The target is a DUF6916 domain-containing protein from Skermanella.

Target sequence: MTVFGSLTVETFRSEVGNVFWADCVPKPVKLKLIRLTEGMPTLREFRIPFTLIFVTPKDTLLLEGAYDFKSESGREFRQIHMSPIQSPGPMQEYQVIHN

Starting nanobody, numbered sequentially along the chain: EVQLVESGGGLVQPGGSLRLSCAASGRTSSIYRMAWYRQAPGKGRELVAGILFDGITNYADSVKGRFTISRDNAKNTLYLQMNSLRPEDTAVYYCAADLYKLSGGQPVLLGLDDYWGQGTLVTVSS

The predicted pose of the binder on its target:
């Protein structure tokens, strides 16, 4: 059964550490969500902003853009904007910022 | 560099309980995450529960409230307590681990290739 995830901090708290697959050509790209950083609630909606860090091996580079993801938890996420960032470590890191 | 050995599987009636164990050996101080996965006949492997190095846990919706993941760091052993078992929980259960290193004081994964055990069969049947 397909479960679509809301783009909220609560949803992603349960996904930290999980494998994700970005829907890419010619085949899906495996990533892992390694970090969630929460910010302060905003304005009248009291929504919590957050930042996600995903990684791939250094020999894989996903360009900045919107991606459809499937988590190994079974959740699917559509059109998530993700950007590669500089990282000195062994993995390529990507940032998702949701304000 | 890490070996994982599962145990505790068996045949149990619906409503029963089992406790699975996964003994880790080797470079266990570098484990970032351990998790239980399961694979039923004819189906893909699915996440059951995970536990991070800092103790944060997560669960698949299908097992919440019935299964509990835990880790004994002194014994380097991962556990899955399975209660209120159902026939649909029948599967081979696998233990998996991710490794990390510190870079500038921050944990960084060494790669995306998890270490896996051989699996232990759980059958839930009348």
């Amino acid at each position: 059964m397909t479960v679509f995830g809301s783009l909220t901090v609560e949803t992603f708290r349960s996904e930290v550490g999980n494998v994700f697959w970005a829907d890419c050509v010619p085949k899906p790209v495996k990533l892992k969500l390694i970090r969630l950083t929460e910010g302060m609630p905003t304005l009248r909606e009291f929504r919590i902003p957050f930042t996600l860090i995903f990684v791939t091996p250094k020999d894989t580079l996903l360009l900045e853009g919107a991606y459809d993801f499937k988590s190994e938890s079974g959740r699917e996420f559509r059109q998530i904007h993700m950007s590669p960032i500089q990282s000195p470590g062994p993995m390529q890191e990507y940032q998702v910022i949701h304000n | 560099e890490v070996q994982l050995v599962e145990s505790g599987g068996g045949l149990v009636q619906p409503g029963g309980s089992l406790r699975l164990s996964c003994a880790a050996s080797g470079r266990t101080s570098s484990i970032y995450r351990m998790a239980w996965y399961r694979q039923a006949p004819g189906k893909g492997r699915e996440l059951v529960a995970g536990i991070l190095f800092d103790g944060i846990t997560n669960y698949a919706d299908s097992v919440k409230g019935r299964f509990t993941i835990s880790r004994d760091n002194a014994k380097n052993t991962l556990y899955l307590q399975m209660n209120s078992l159902r026939p649909e929980d029948t599967a081979v259960y696998y233990c998996a681990a991710d490794l990390y290193k510190l870079s500038g004081g921050q944990p960084v994964l060494l790669g995306l290739d998890d270490y896996w055990g051989q699996g232990t069969l759980v059958t839930v049947s009348s």

Every structure and binding outcome here is a computer prediction, not a measurement.

## Asn58His

Problem: Asn58, in the binder's CDR2, hydrogen-bonds to the target's Asn18 and Ser14 backbone. How does Asn58His fare?

Solution: It comes out far behind the starting design in the prediction and is dropped. No reliable binding pose emerges. Histidine's larger ring probably cannot reproduce the bonding geometry of the small amide.

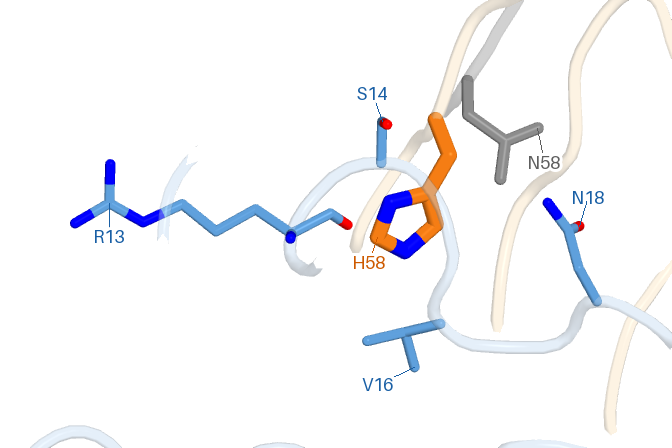
Asn58His, with the old side chain in gray, the new one in orange, and target Arg13, Ser14, Val16 and Asn18 in blue. Each close-up shows one of several predicted models, with close polar atoms joined by dashes; the text goes by what most predictions agree on, which may be fewer bonds.

## Lys101Leu and Leu110Ala

Problem: In the binder's CDR3, Lys101 rests against target Pro90, while Leu110 grazes target Met91. What do Lys101Leu and Leu110Ala do together?

Solution: The prediction puts this variant behind, so the starting design remains the current lead. Its placement on the target is uncertain, and neither substitution can be blamed alone.

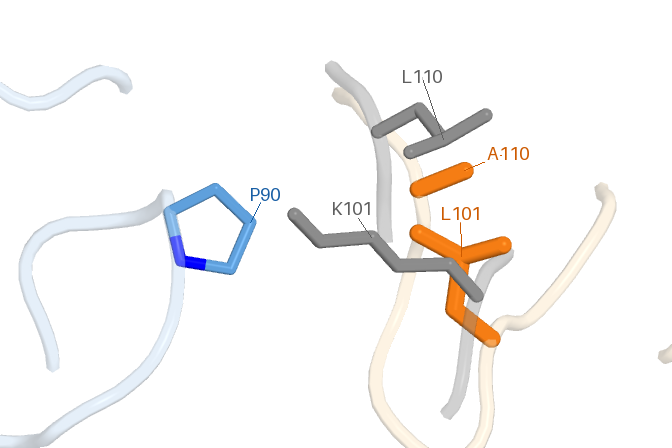
Lys101Leu and Leu110Ala, shown with target Pro90.

## Val108Thr

Problem: Val108 in CDR3 also lies against the target's Pro90. What follows from Val108Thr?

Solution: This variant comes out ahead in the prediction and becomes the current lead. The pose shifts, and Thr108 contacts target Ile34 and Arg35, hydrogen-bonding to the latter. Adding a hydroxyl while keeping valine's shape may explain the gain, though other contacts change too. Binder Ile56 meets target Arg13 and Ser14, and binder Tyr32 trades its bond to the target's Ile34 backbone for contact with target Val16, which binder Leu52 leaves. Binder Arg33 no longer sits near the like charge of target Lys32.

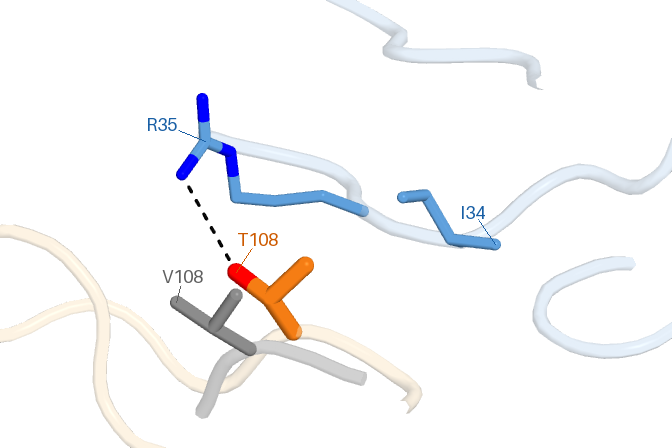
Val108Thr beside target Ile34 and Arg35, with the old binder overlaid on the new pose.

## Leu112Val

Problem: Leu112 in CDR3 nestles against target Val55, Thr56, Pro57 and Met91. What is the effect of Leu112Val?

Solution: The variant falls far behind in the prediction and is set aside, with no dependable pose. Valine is probably too short to fill this largely nonpolar patch.

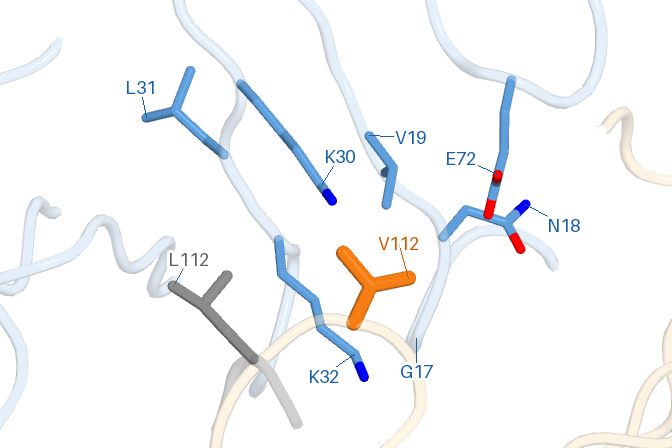
Leu112Val overlaid on the earlier pose, with target residues including Lys30, Leu31 and Lys32.

## Arg33Ile

Problem: Arg33 in CDR1 touches target Gly17, hydrogen-bonds to target Asn18 and forms a salt bridge with target Glu72. How does Arg33Ile compare?

Solution: It comes out far behind in the prediction, so Arg33 stays. The modelled complex is unreliable, plausibly because isoleucine can supply neither the charge nor the side-chain hydrogen bond.

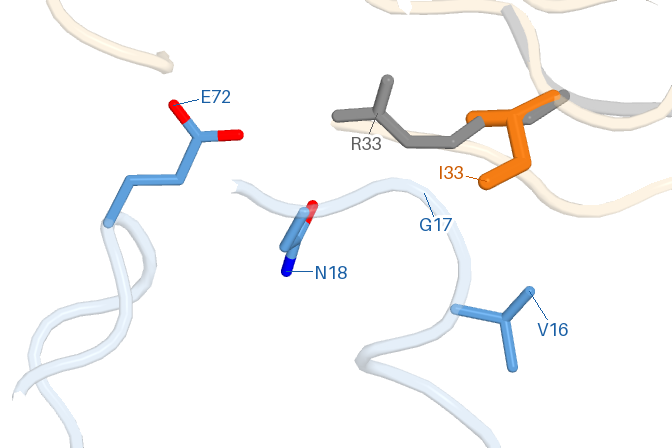
Arg33Ile overlaid on the earlier pose, with target Val16, Gly17, Asn18 and Glu72.

## Asp114Ile

Problem: Asp114 in CDR3 makes a salt bridge with the target's Lys32. What happens with Asp114Ile?

Solution: The prediction places it far behind the current lead, which stands. No trustworthy pose is found. The likely cost is that the target's lysine loses an acidic partner and faces a nonpolar group instead.

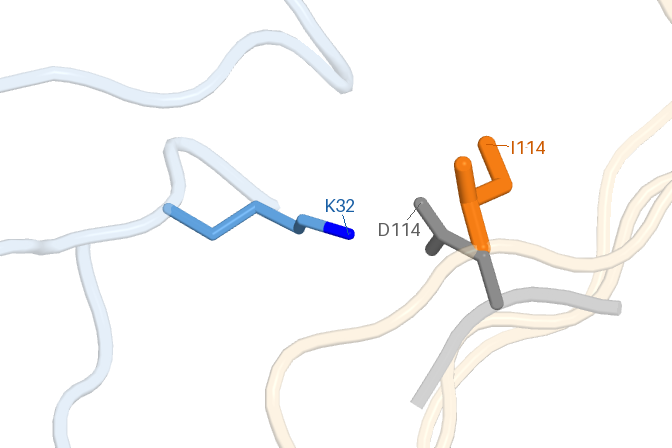
Asp114Ile, shown with target Lys32.

## Arg33His and Gln106Ser

Problem: Binder Arg33 engages target Gly17, Asn18 and Glu72, while Gln106 in CDR3 only brushes target Arg35 and Thr37. Where does Arg33His with Gln106Ser land?

Solution: The pair lands far behind in the prediction and is discarded, its pose unresolved. Histidine, shorter and mostly neutral, probably cannot keep the salt bridge, although the two substitutions are not tested separately.

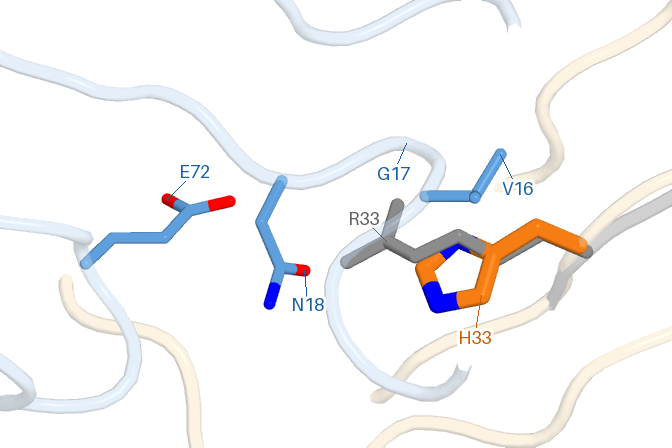
Arg33His overlaid on the earlier pose, with target Val16, Gly17, Asn18 and Glu72.

## Gly111Ser

Problem: The backbone of Gly111 in CDR3 hydrogen-bonds to target Lys32. What does Gly111Ser do?

Solution: It comes out ahead in the prediction and joins Thr108 in the current lead. Ser111 lacks that bond and only skims target Met91, so its own contacts do not explain the gain. The benefit may come from a shift in pose: binder Tyr32 leaves target Val16 to rest on target Ile34 and bond to its backbone again. Binder Leu52 returns to target Val16, while binder Ile56 leaves target Arg13 and Ser14.

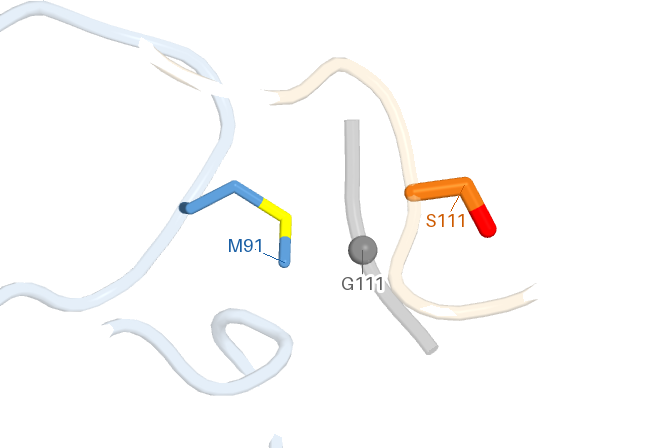
Gly111Ser beside target Met91, with the old binder overlaid on the new pose.

## Leu110Glu

Problem: Binder Leu110 makes only glancing contact with target Pro90 and Met91. How does Leu110Glu perform?

Solution: In the prediction it ends up far behind, and leucine is kept. Glu110 still grazes target Met91, so the contacts leave a loss this large unexplained. A charge may be poorly tolerated beside this nonpolar surface.

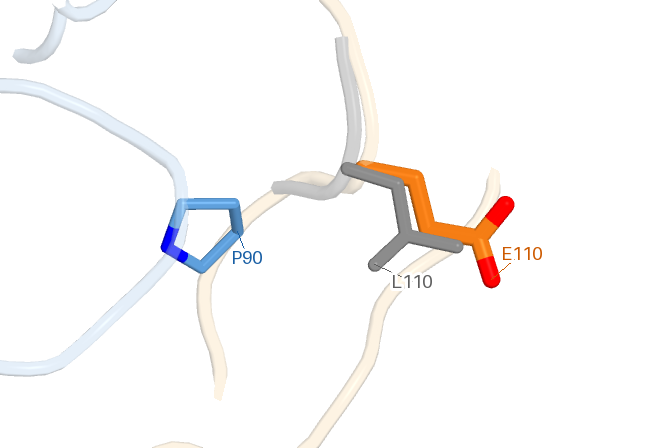
Leu110Glu, shown with target Pro90.

## Tyr32Phe and Leu112Ile

Problem: Tyr32 in CDR1 lies against target Ile34 and hydrogen-bonds to its backbone. Binder Leu112 now touches target Lys30, Lys32, Pro57 and Met91. What comes of combining Tyr32Phe and Leu112Ile?

Solution: Together they come out ahead in the prediction, and both enter the current lead. Phe32 stays against target Ile34 without the hydrogen bond. Ile112 keeps leucine's partners, adds target Leu31 and bonds through its backbone to target Lys32, while binder Gln106 gains a hydrogen bond to target Arg35. A closer fit of CDR3 may be responsible, but this variant alone cannot divide the credit.

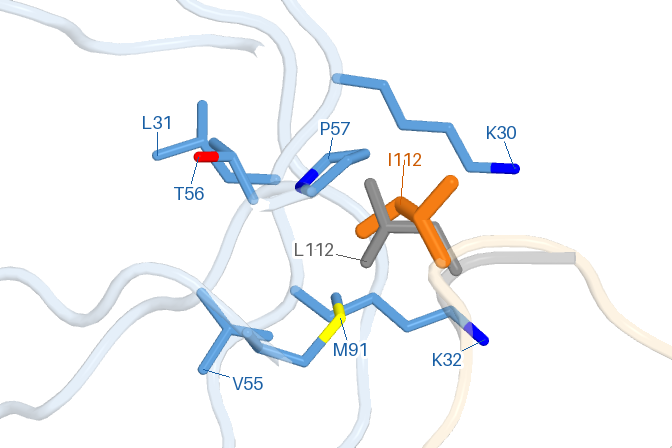
Leu112Ile among target residues including Lys30, Leu31, Lys32, Pro57 and Met91.

## Arg33Tyr

Problem: Binder Arg33 now hydrogen-bonds to the target's Gly17 backbone as well as engaging target Asn18 and Glu72. What is the result of Arg33Tyr?

Solution: The variant trails far behind in the prediction and is not kept. It has no convincing pose. Tyrosine can hydrogen-bond, but its rigid, neutral ring seems a poor substitute for a flexible, positive side chain.

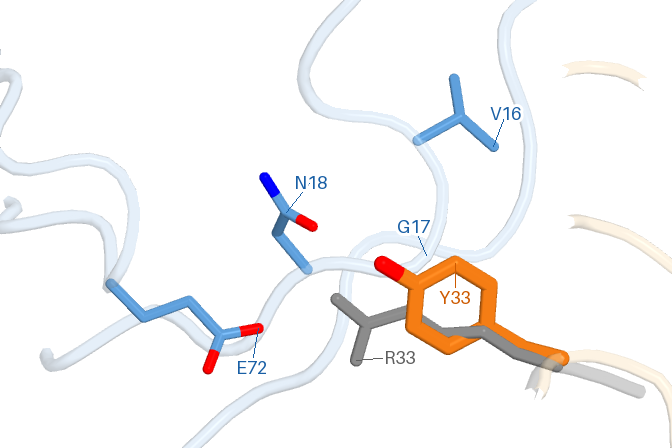
Arg33Tyr overlaid on the earlier pose, with target Val16, Gly17, Asn18 and Glu72.

## Phe32Ile

Problem: The ring of binder Phe32 rests on target Ile34. How does the design respond to Phe32Ile?

Solution: It drops far behind in the prediction, so Phe32 remains. No pose can be assigned with confidence. Since tyrosine and phenylalanine both fit here, the position probably needs the reach and flat face of an aromatic ring.

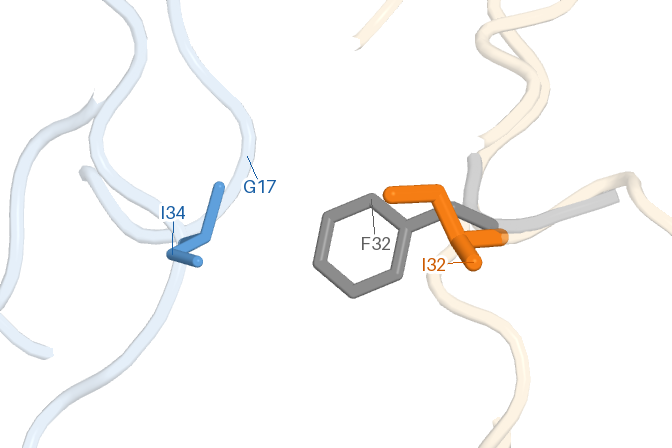
Phe32Ile overlaid on the earlier pose, with target Gly17 and Ile34.

## Ile112Leu

Problem: Binder Ile112 contacts target Lys30, Leu31, Lys32, Pro57 and Met91, and its backbone bonds to that Lys32. What does Ile112Leu do with binder Phe32 in place?

Solution: The reversal comes out behind in the prediction, and isoleucine is retained. Leu112 loses the backbone bond and the contact with target Leu31 but keeps the rest. This isolates a benefit of Ile112, whose branching near the backbone may help align the loop with the target's strand.

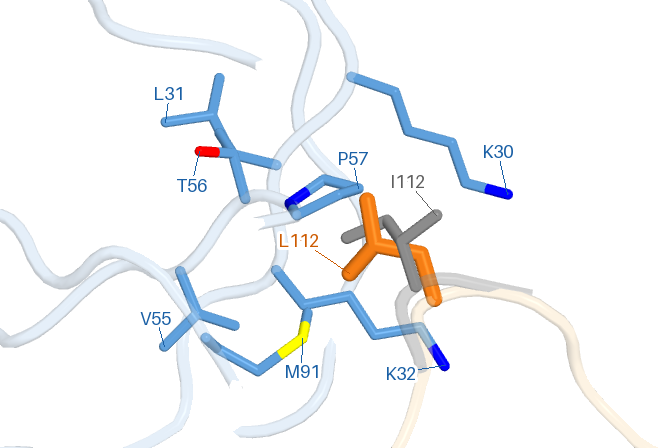
Ile112Leu among target residues including Lys30, Leu31, Lys32, Pro57 and Met91.

## Arg33Thr

Problem: Binder Arg33 spans the target's Gly17, Asn18 and Glu72. Where does Arg33Thr stand?

Solution: The prediction leaves it far behind, without a credible pose, and the current lead is unchanged. Threonine is polar but short and uncharged. As with isoleucine, histidine and tyrosine, the result suggests a need for both arginine's reach and its charge.

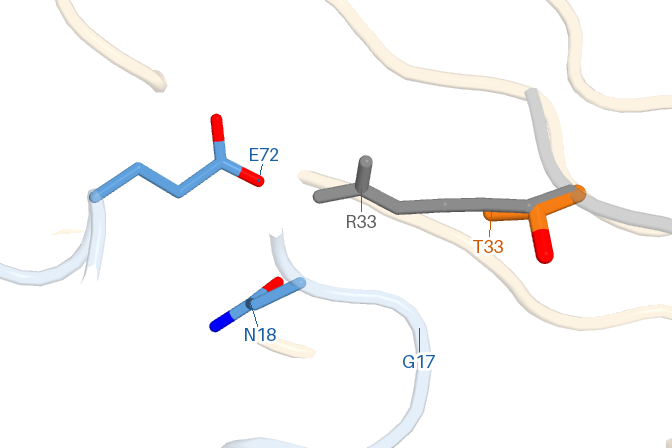
Arg33Thr overlaid on the earlier pose, with target Gly17, Asn18 and Glu72.

## Gln106Trp and Thr108Lys

Problem: Binder Gln106 lies against target Arg35 and hydrogen-bonds to it. Binder Thr108 now touches target Pro90 and hydrogen-bonds to target Glu93. How do Gln106Trp and Thr108Lys fare together?

Solution: They come out far behind in the prediction, and neither is carried forward. The binding arrangement is uncertain. The larger side chains may crowd the loop and break its hydrogen bonds, but either could be responsible.

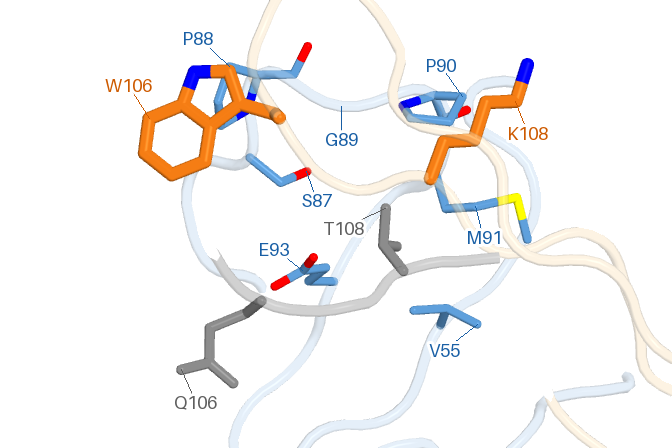
Gln106Trp and Thr108Lys overlaid on the earlier pose, with target residues including Pro90, Met91 and Glu93.

## Asn58Tyr and Ser111Gln

Problem: Binder Asn58 sits against target Ser14, bonding to its backbone and to target Asn18, while binder Ser111 skims target Met91. What follows from Asn58Tyr with Ser111Gln?

Solution: This variant is far behind in the prediction and is rejected, with no well-defined pose. A ring at position 58 may again disrupt the hydrogen bonds, as suspected for histidine, though Ser111Gln could also contribute.

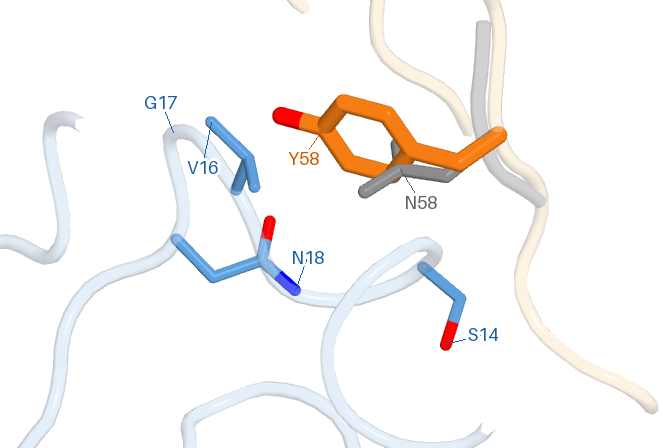
Asn58Tyr overlaid on the earlier pose, with target Ser14, Val16, Gly17 and Asn18.

## What this target wants from a binder

The best design overall carries Tyr32Phe, Val108Thr, Gly111Ser and Leu112Ile. It comes out far ahead of the start in the prediction, with a confidently modelled interface.

Final sequence: EVQLVESGGGLVQPGGSLRLSCAASGRTSSIFRMAWYRQAPGKGRELVAGILFDGITNYADSVKGRFTISRDNAKNTLYLQMNSLRPEDTAVYYCAADLYKLSGGQPTLLSIDDYWGQGTLVTVSS

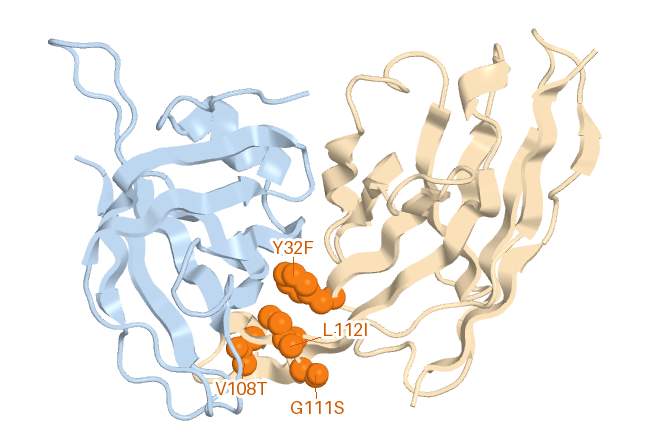
The whole final complex, with the target in pale blue, the binder in pale orange and side chains that differ from the start as orange spheres.

The predictions favor specific polar partners: binder Arg33 for target Gly17, Asn18 and Glu72, the small amide of binder Asn58 for target Ser14 and Asn18, and acidic binder Asp114 for target Lys32. Supporting contacts, not varied here, join binder Asp98 to target Lys32, binder Leu52 to target Val16, and framework Tyr37 and Leu47 to target Glu72.

Along the target's Lys30 to Arg35 stretch, they favor an aromatic ring at binder position 32 and isoleucine over leucine at 112, with binder Leu109 adding nonpolar contact. Small polar side chains suit binder positions 108 and 111, while binder Gln106 and the Pro107 backbone bond to target Arg35.

On the binder, the predictions argue against replacing Arg33, placing a ring at 58, or using isoleucine at 32 or 114, glutamate at 110 or valine at 112. Enlarging 106 and 108 together is also disfavored, as is pairing Lys101Leu with Leu110Ala.